Side-chain swaps in a minibinder against a DUF4214 domain-containing protein

The site on this DUF4214 domain-containing protein from Myxococcia posed a problem of mixed chemistry. Its helices and strands presented leucine, methionine and aromatic side chains among polar and charged groups, so a binder had to cover greasy surface without stranding polar atoms away from water. All structures and outcomes described here were computed, and none was confirmed by experiment.

Target sequence: MTRLLLLCALAAACTTTYDYDPTSVGDAEGGDRAPRSKSSSQFLRGVYADLLGRTPQTYDFTLQVNGVTQFTLPLDEQAQLVTVLDGIGDPLPMRNLLVNGLLHSTEVAIPDKASVADPAAYVRKQFTGLLGRDPNVYELQAFTDAWARDPAVNPRTVIRAIVASREYQSQ

Starting binder sequence: MKKKKKKINNEDLLGFFGWLFFFIKSIDPDSPEDQELKQELYEFFENVIKKIEDELSPEEKEIVKLMKDEMRKIVEKDEKEKD

The two are predicted to dock like this:
């Protein structure tokens, strides 16, 4: 019972909502239409636009040790992340790792839980911004009840749950 | 499901590690929950390296070692706040 064993499946664990069943988000589609998964390129551009408000960019990564430059690598967020998403096994766990990274980046403006006066309004805003629709009554109640009862439910977990949903990952 | 994996060229792999380094470095050091995530991501990075290290060139191994050592320092900043 160590968290390290659970962390070896980190990508898979990141696909589950903390207190919310992801099957109740984004699965209200008609029965005979199978949604296609976004390509890695579509997903990457979408999450960058949705979460960071920008496209993937290029820049240099320079590693310094004790103020001394050791190496510099060119980074191309689009090409390198798409290649990794396509090249490492099951892409869904890698997508969830990417999302976790973006949600903890200083580029993403995520309010503190305490600063959100109206959790229901916050949840509606995230659904409209990420899925283009309002949450249904079941989804809204589930998120607001969890928000009220569980300190681990916060703005990041709301966004993560929506982005991890089958609906967000499909188009 | 598929056992076959696409080859990732060395430049793209190192770029991903650089991105992961930037991500780990950007995590707020004052949040206990974020420190836990930082540790989880560092262990993920180590696990990926273990799976591929036999395929890395000597130069790539040195780059990865330097990244790993600096990531460890960032993650171990947590130890200044131990019990």
């Amino acid at each position: 019972m160590t968290r390290l064993l659970l962390l070896c499946a980190l990508a898979a664990a990141c696909t589950t909502t903390y207190d919310y069943d992801p099957t109740s988000v984004g699965d209200a589609e008609g029965g005979d239409r199978a949604p296609r998964s976004k390509s890695s390129s579509q997903f990457l551009r979408g999450v960058y636009a949705d979460l960071l408000g920008r496209t993937p960019q290029t820049y240099d990564f320079t590693l310094q040790v004790n103020g001394v430059t050791q190496f510099t690598l060119p980074l191309d967020e689009q090409a390198q992340l798409v290649t990794v998403l396509d090249g490492i096994g099951d892409p869904l766990p890698m997508r969830n790792l990417l999302v976790n990274g973006l949600l903890h980046s200083t580029e993403v403006a995520i309010p503190d839980k305490a600063s959100v006066a109206d959790p229901a309004a916050y949840v509606r805003k995230q659904f409209t911004g990420l899925l283009g629709r309002d949450p249904n009554v079941y989804e809204l109640q589930a998120f607001t009840d969890a928000w009220a009862r569980d300190p681990a439910v916060n703005p990041r977990t709301v966004i993560r749950a929506i982005v991890a949903s089958r609906e967000y990952q499909s188009q | 499901m598929k056992k076959k994996k696409k080859k990732i060229n060395n430049e793209d792999l190192l770029g991903f590690f650089g991105w992961l380094f930037f991500f780990i470095k950007s995590i707020d050091p004052d949040s206990p929950e974020d420190q836990e995530l930082k540790q989880e991501l560092y262990e993920f990075f180590e696990n990926v390296i273990k799976k591929i290290e036999d395929e890395l060139s000597p130069e790539e191994k040195e780059i990865v070692k330097l990244m790993k050592d600096e990531m460890r320092k960032i993650v171990e900043k947590d130890e200044k706040e131990k019990d």

The 83-residue binder met the target through three helices and an N-terminal loop. Each candidate was compared with the parent sequence, meaning the best design up to that point.

The first candidate combined I to V at position 8, E to R at position 11 and S to H at position 26, and binding was predicted to suffer. Binder I8 had rested on target T83, G87 and I88, while the other two residues only grazed the surface. The candidate could not be placed reliably, leaving the cause unresolved.

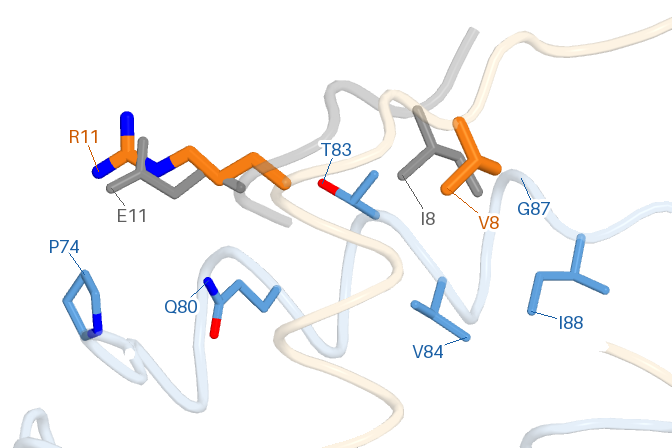
The swaps at positions 8 and 11 near target Q80, T83, G87 and I88, with old side chains gray, new ones orange and target residues blue. Only one of the repeated predictions is pictured each time, with dashes for its possible hydrogen bonds; the text goes by what most predictions agree on, which may be fewer bonds.

When D to S at position 12 was applied, predicted binding weakened. The aspartate, in the first helix, had touched target Q80 and hydrogen-bonded to T83. The shorter serine may have served this polar patch less well, but no dependable model emerged to show it.

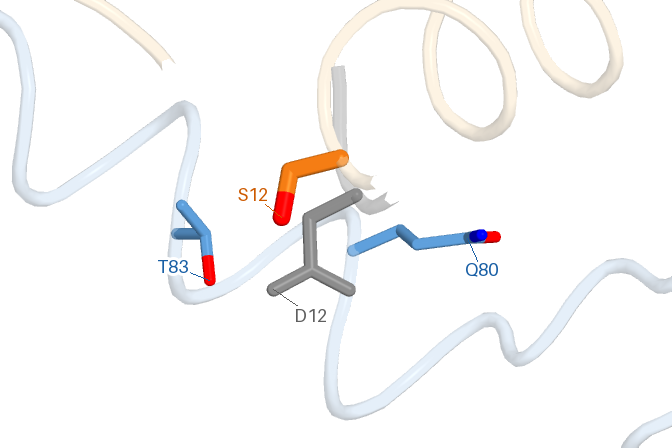
D to S at position 12, with target Q80 and T83.

In silico, W to I at position 19 with F to Q at position 22 raised affinity. The tryptophan had hydrogen-bonded to target Y48 and lain against L81 and L98, whereas isoleucine met E77 and L81. Glutamine kept the contacts with target Y59 and F61. Binder F23 gained target L98 and L102, suggesting that less bulk let the first helix settle differently, though neither swap could be credited alone. This became the parent sequence.

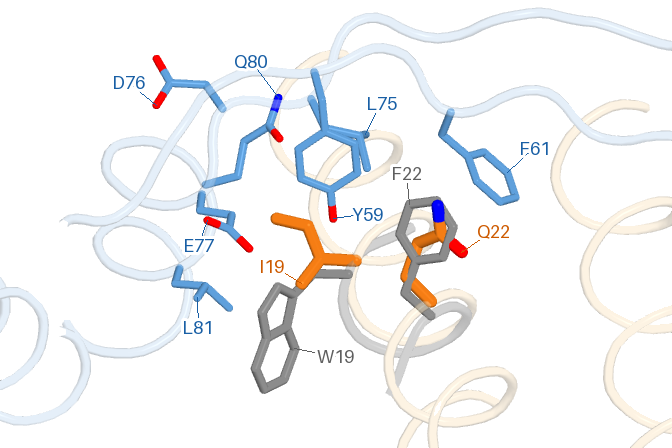
The swaps at positions 19 and 22, with target Y59, F61, E77 and L81.

In the modelled complex, a candidate with K to G at position 4 and L to T at position 37 bound about as well as the parent sequence. Neither residue at loop position 4 engaged the target steadily, and threonine in the second helix retained leucine's contacts with target N100 and H104. The swaps were not kept.

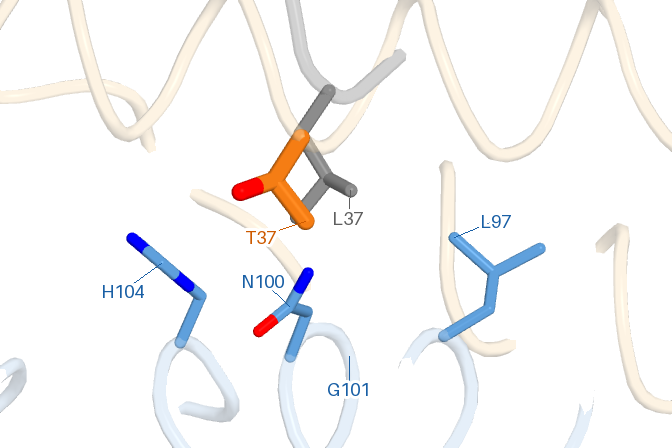
L to T at position 37, with target N100 and H104.

With D to N at position 28 and E to W at position 40, the prediction was essentially unchanged. Loop position 28 lost a marginal contact with target H104, and tryptophan added target Y18 to the existing L97 contact. The binder also shifted, and its D34 left target H104, perhaps offsetting the added surface. The parent sequence stood.

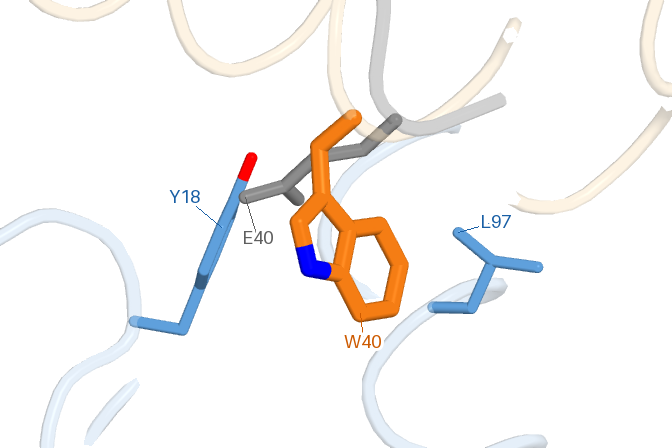
E to W at position 40, with target Y18 and L97.

When L to A at position 14, I to V at position 19 and L to F at position 41 were applied together, computed binding weakened. Position 14 still only brushed target L73. Valine added target L75 and Q80, and phenylalanine reached beyond L97 to L98 and G101. However, binder D12 lost target Q80 and T83, and binder L66 lost F71. New local contacts did not ensure a better interface, and no single swap could be blamed.

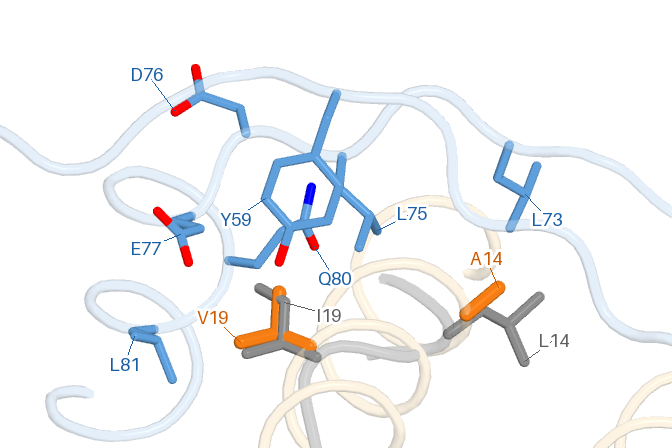
The swaps at positions 14 and 19, with target L73, L75, E77, Q80 and L81.

In silico, L to V at position 37 increased affinity. Valine touched the same target N100 and H104, while binder S26 gained a hydrogen bond involving the backbone with target T106, and binder D12 lost its bond to T83. Since the similarly shaped threonine had brought no gain in its candidate, a side chain both compact and nonpolar may have suited this spot. The swap entered the parent sequence.

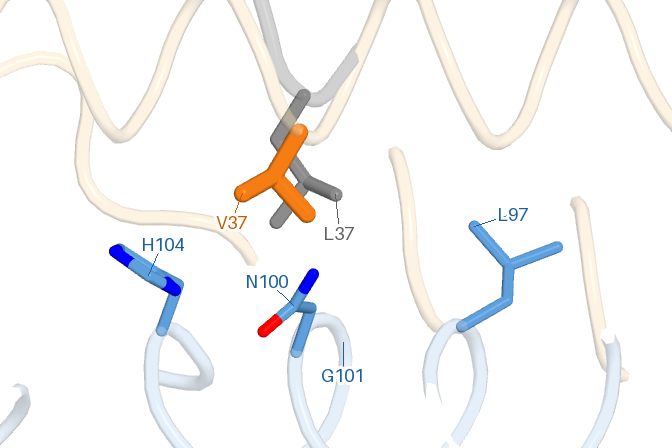
L to V at position 37, with target N100 and H104.

A candidate carrying F to W at position 16, Q to I at position 22 and F to Y at position 44 bound far less favorably in the model. Tryptophan kept target V84 and M94 but lost L81, while the other two positions kept their partners. The binder moved, and its S26 lost its hydrogen bonds to target T106. Extra bulk or a new hydroxyl beside target M94 may have forced the shift.

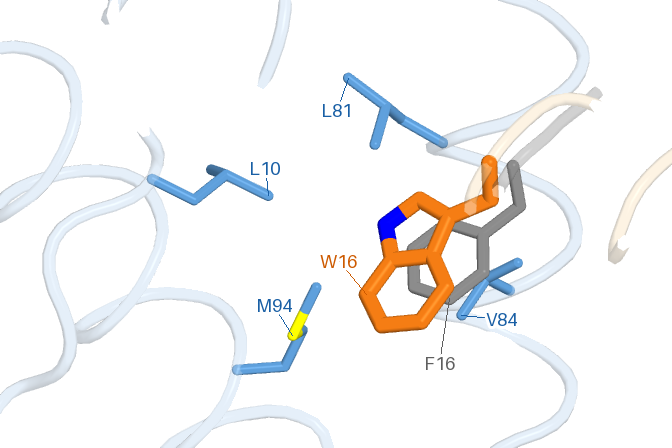
F to W at position 16, with target L81, V84 and M94.

With F to I at position 44 alone, the prediction was for poorer binding. Phenylalanine in the second helix had spanned target M94 and L97, whereas isoleucine reached only L97. Hydrophobicity without the ring's reach was apparently insufficient.

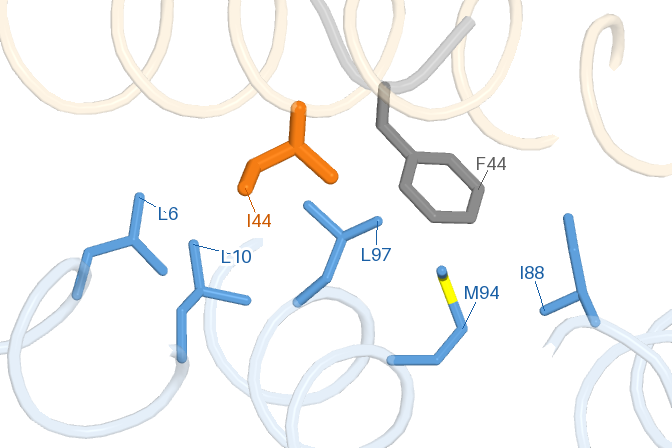
F to I at position 44, with target I88, M94 and L97.

When F to P at position 44 was applied, predicted binding fell sharply. Proline likewise kept target L97 and lost M94. It also lacks the backbone amide hydrogen that a helix needs, which plausibly explained the greater penalty.

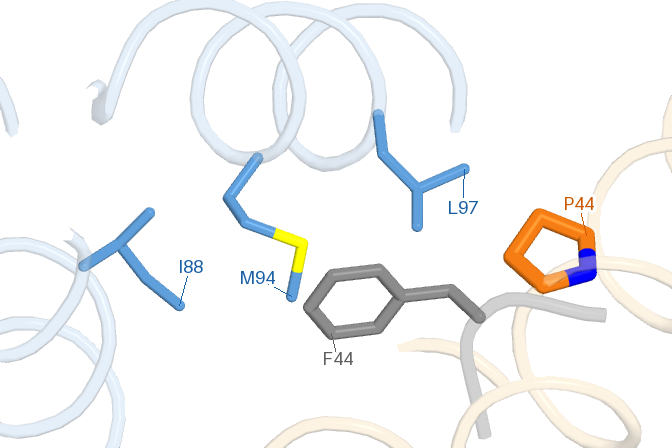
F to P at position 44, with target I88, M94 and L97.

In silico, S to K at position 26 raised affinity. Lysine, at the end of the first helix, preserved the backbone hydrogen bonds with target T106 and added a salt bridge to E107, while binder F23 gained target G101. The new charge pair apparently outweighed repulsion from nearby target R54. The swap was carried forward.

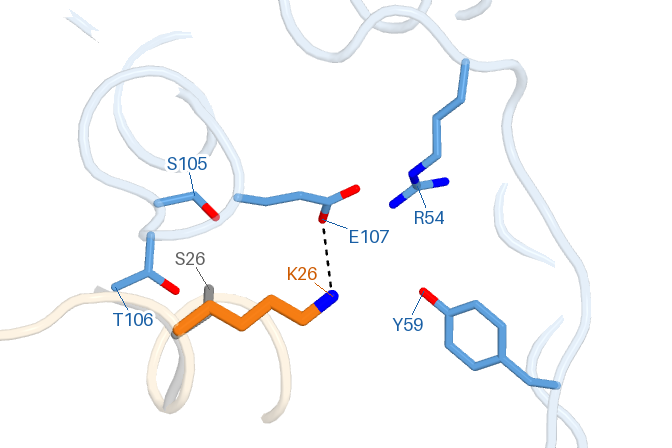
S to K at position 26, with target R54, T106 and E107.

In the modelled complex, the candidate with K to L at position 5 roughly matched the parent sequence. Lysine had no stable partner, and leucine lay against target I88. One nonpolar contact from a loop was seemingly too little to matter, and the swap was set aside.

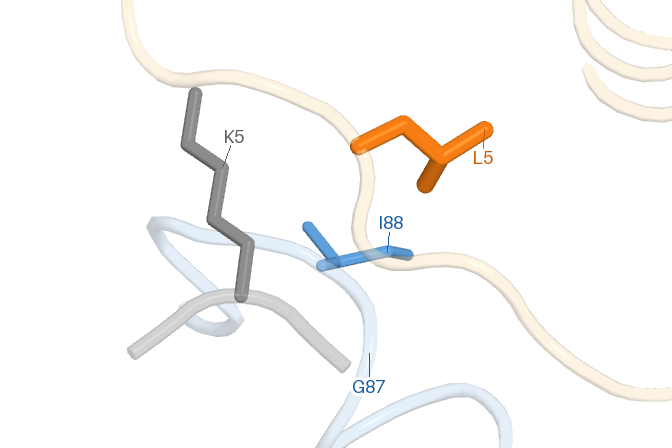
K to L at position 5, with target G87 and I88 and the old binder overlaid on the new pose.

With K to M at position 6, I to R at position 8 and M to H at position 67, the prediction was for much poorer binding. Both loop positions left the target, including the isoleucine's site on T83, V84 and G87. Histidine in the third helix kept target F61 and F71 and added L63, but the binder shifted. Charged arginine and polar histidine may both have suited these largely nonpolar surfaces badly.

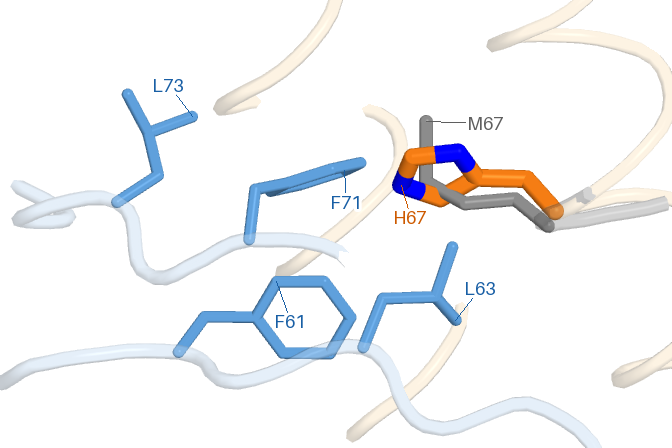
M to H at position 67, with target F61, L63 and F71.

When E to L at position 40 and L to V at position 41 were applied, computed binding weakened greatly. Position 40 lost a faint contact with target N100, and valine still touched L97. These small changes did not explain so large a loss, although valine's shorter reach and lower helix propensity could have contributed.

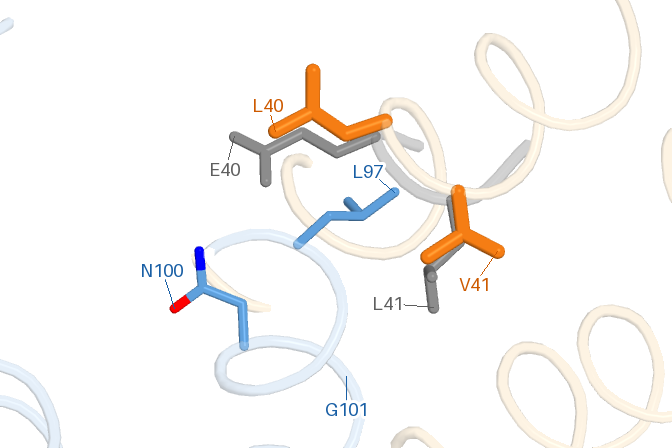
The swaps at positions 40 and 41, with target L97, N100 and G101.

In silico, F to A at position 21 with L to V at position 41 lowered affinity steeply. The phenylalanine had covered target F61 and L63 on the strands, and alanine retained only F61. Valine again stayed on target L97, and new hydrogen bonds elsewhere did not compensate. Losing the ring was a plausible cost, but this valine had now appeared in two large declines, so the blame remained uncertain.

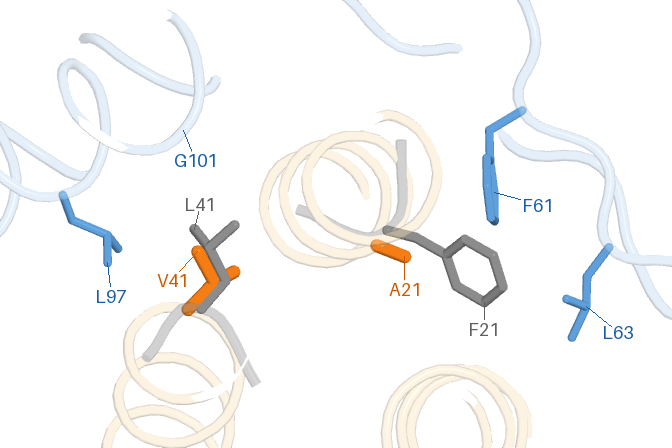
The swaps at positions 21 and 41, with target F61, L63 and L97.

A candidate combining K to G at position 4, K to L at position 5 and L to F at position 41 bound more favorably in the model. Glycine skimmed target G87, while leucine lay against G87 and I88 and formed a backbone hydrogen bond with G87. Phenylalanine covered target L97 and G101, where the lack of a side chain presumably left room for a ring. Binder D28, S31 and P32 gained hydrogen bonds to target H104. Each swap had appeared earlier without a gain, so the benefit probably depended on context. All three joined the parent sequence.

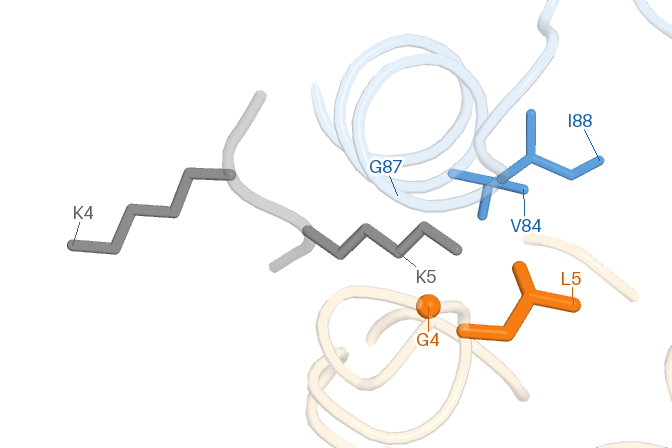
The swaps at positions 4 and 5, with target G87 and I88 and the old binder overlaid on the new pose.

With G to T at position 4, I to T at position 8 and F to I at position 16, the prediction was for far weaker binding. Neither threonine held a steady contact, and binder L5 lost target I88 and its bond to G87. Position 16 kept target V84 but traded L81 and M94 for Q80 and T83. Loosening of the loop and loss of nonpolar packing could both have contributed.

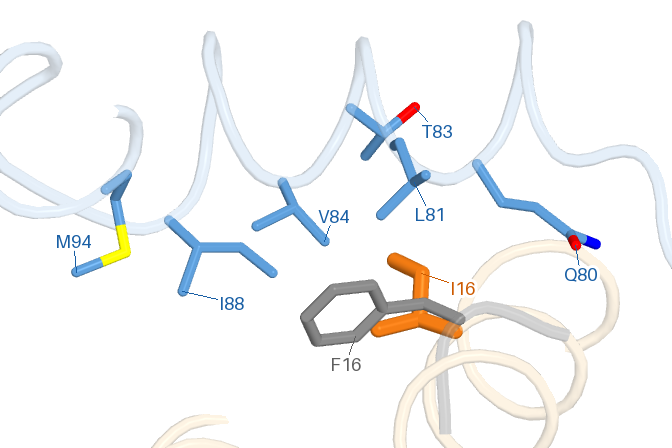
F to I at position 16, with target Q80, L81, T83, V84 and M94.

The best design was therefore the parent sequence carrying G4, L5, I19, Q22, K26, V37 and F41. It had a confidently modelled interface and was predicted to bind far better than the starting binder.

Final binder sequence: MKKGLKKINNEDLLGFFGILFQFIKKIDPDSPEDQEVKQEFYEFFENVIKKIEDELSPEEKEIVKLMKDEMRKIVEKDEKEKD

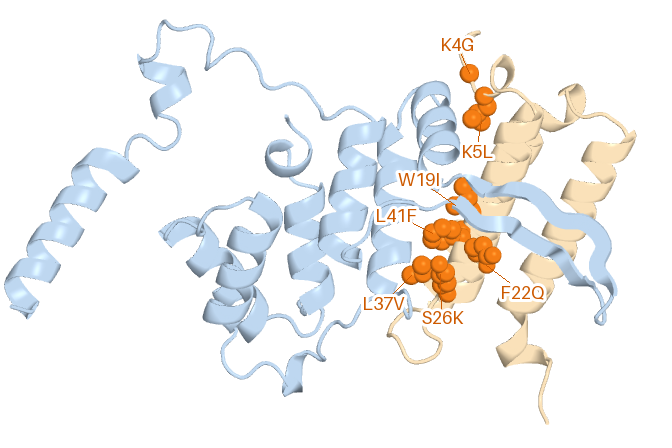
The final complex, with the target pale blue, the binder pale orange and side chains that differ from the start as orange spheres.

Overall, the predictions favored phenylalanines on the target's nonpolar surfaces: binder F16 on L81, V84 and M94, F21 on F61 and L63, F23 on L98, G101 and L102, F41 on L97 and G101, and F44 on I88, M94 and L97. Only position 44 was tested in isolation among these. The predictions also favored compact nonpolar residues at binder positions 19 and 37, with glutamine accepted at 22, and a lysine at 26 facing target E107. At the edges, binder L5 and I8 covered the target helix from T83 to I88, D12 met Q80, the loop after the first helix hydrogen-bonded to H104, and the third helix lay on F61, L63, V65 and F71.

The predictions disfavored isoleucine and especially proline at position 44, and serine at 12. On the weaker evidence of combined swaps, they also argued against replacing binder I8, F16 or F21, histidine at 67, and valine at 41.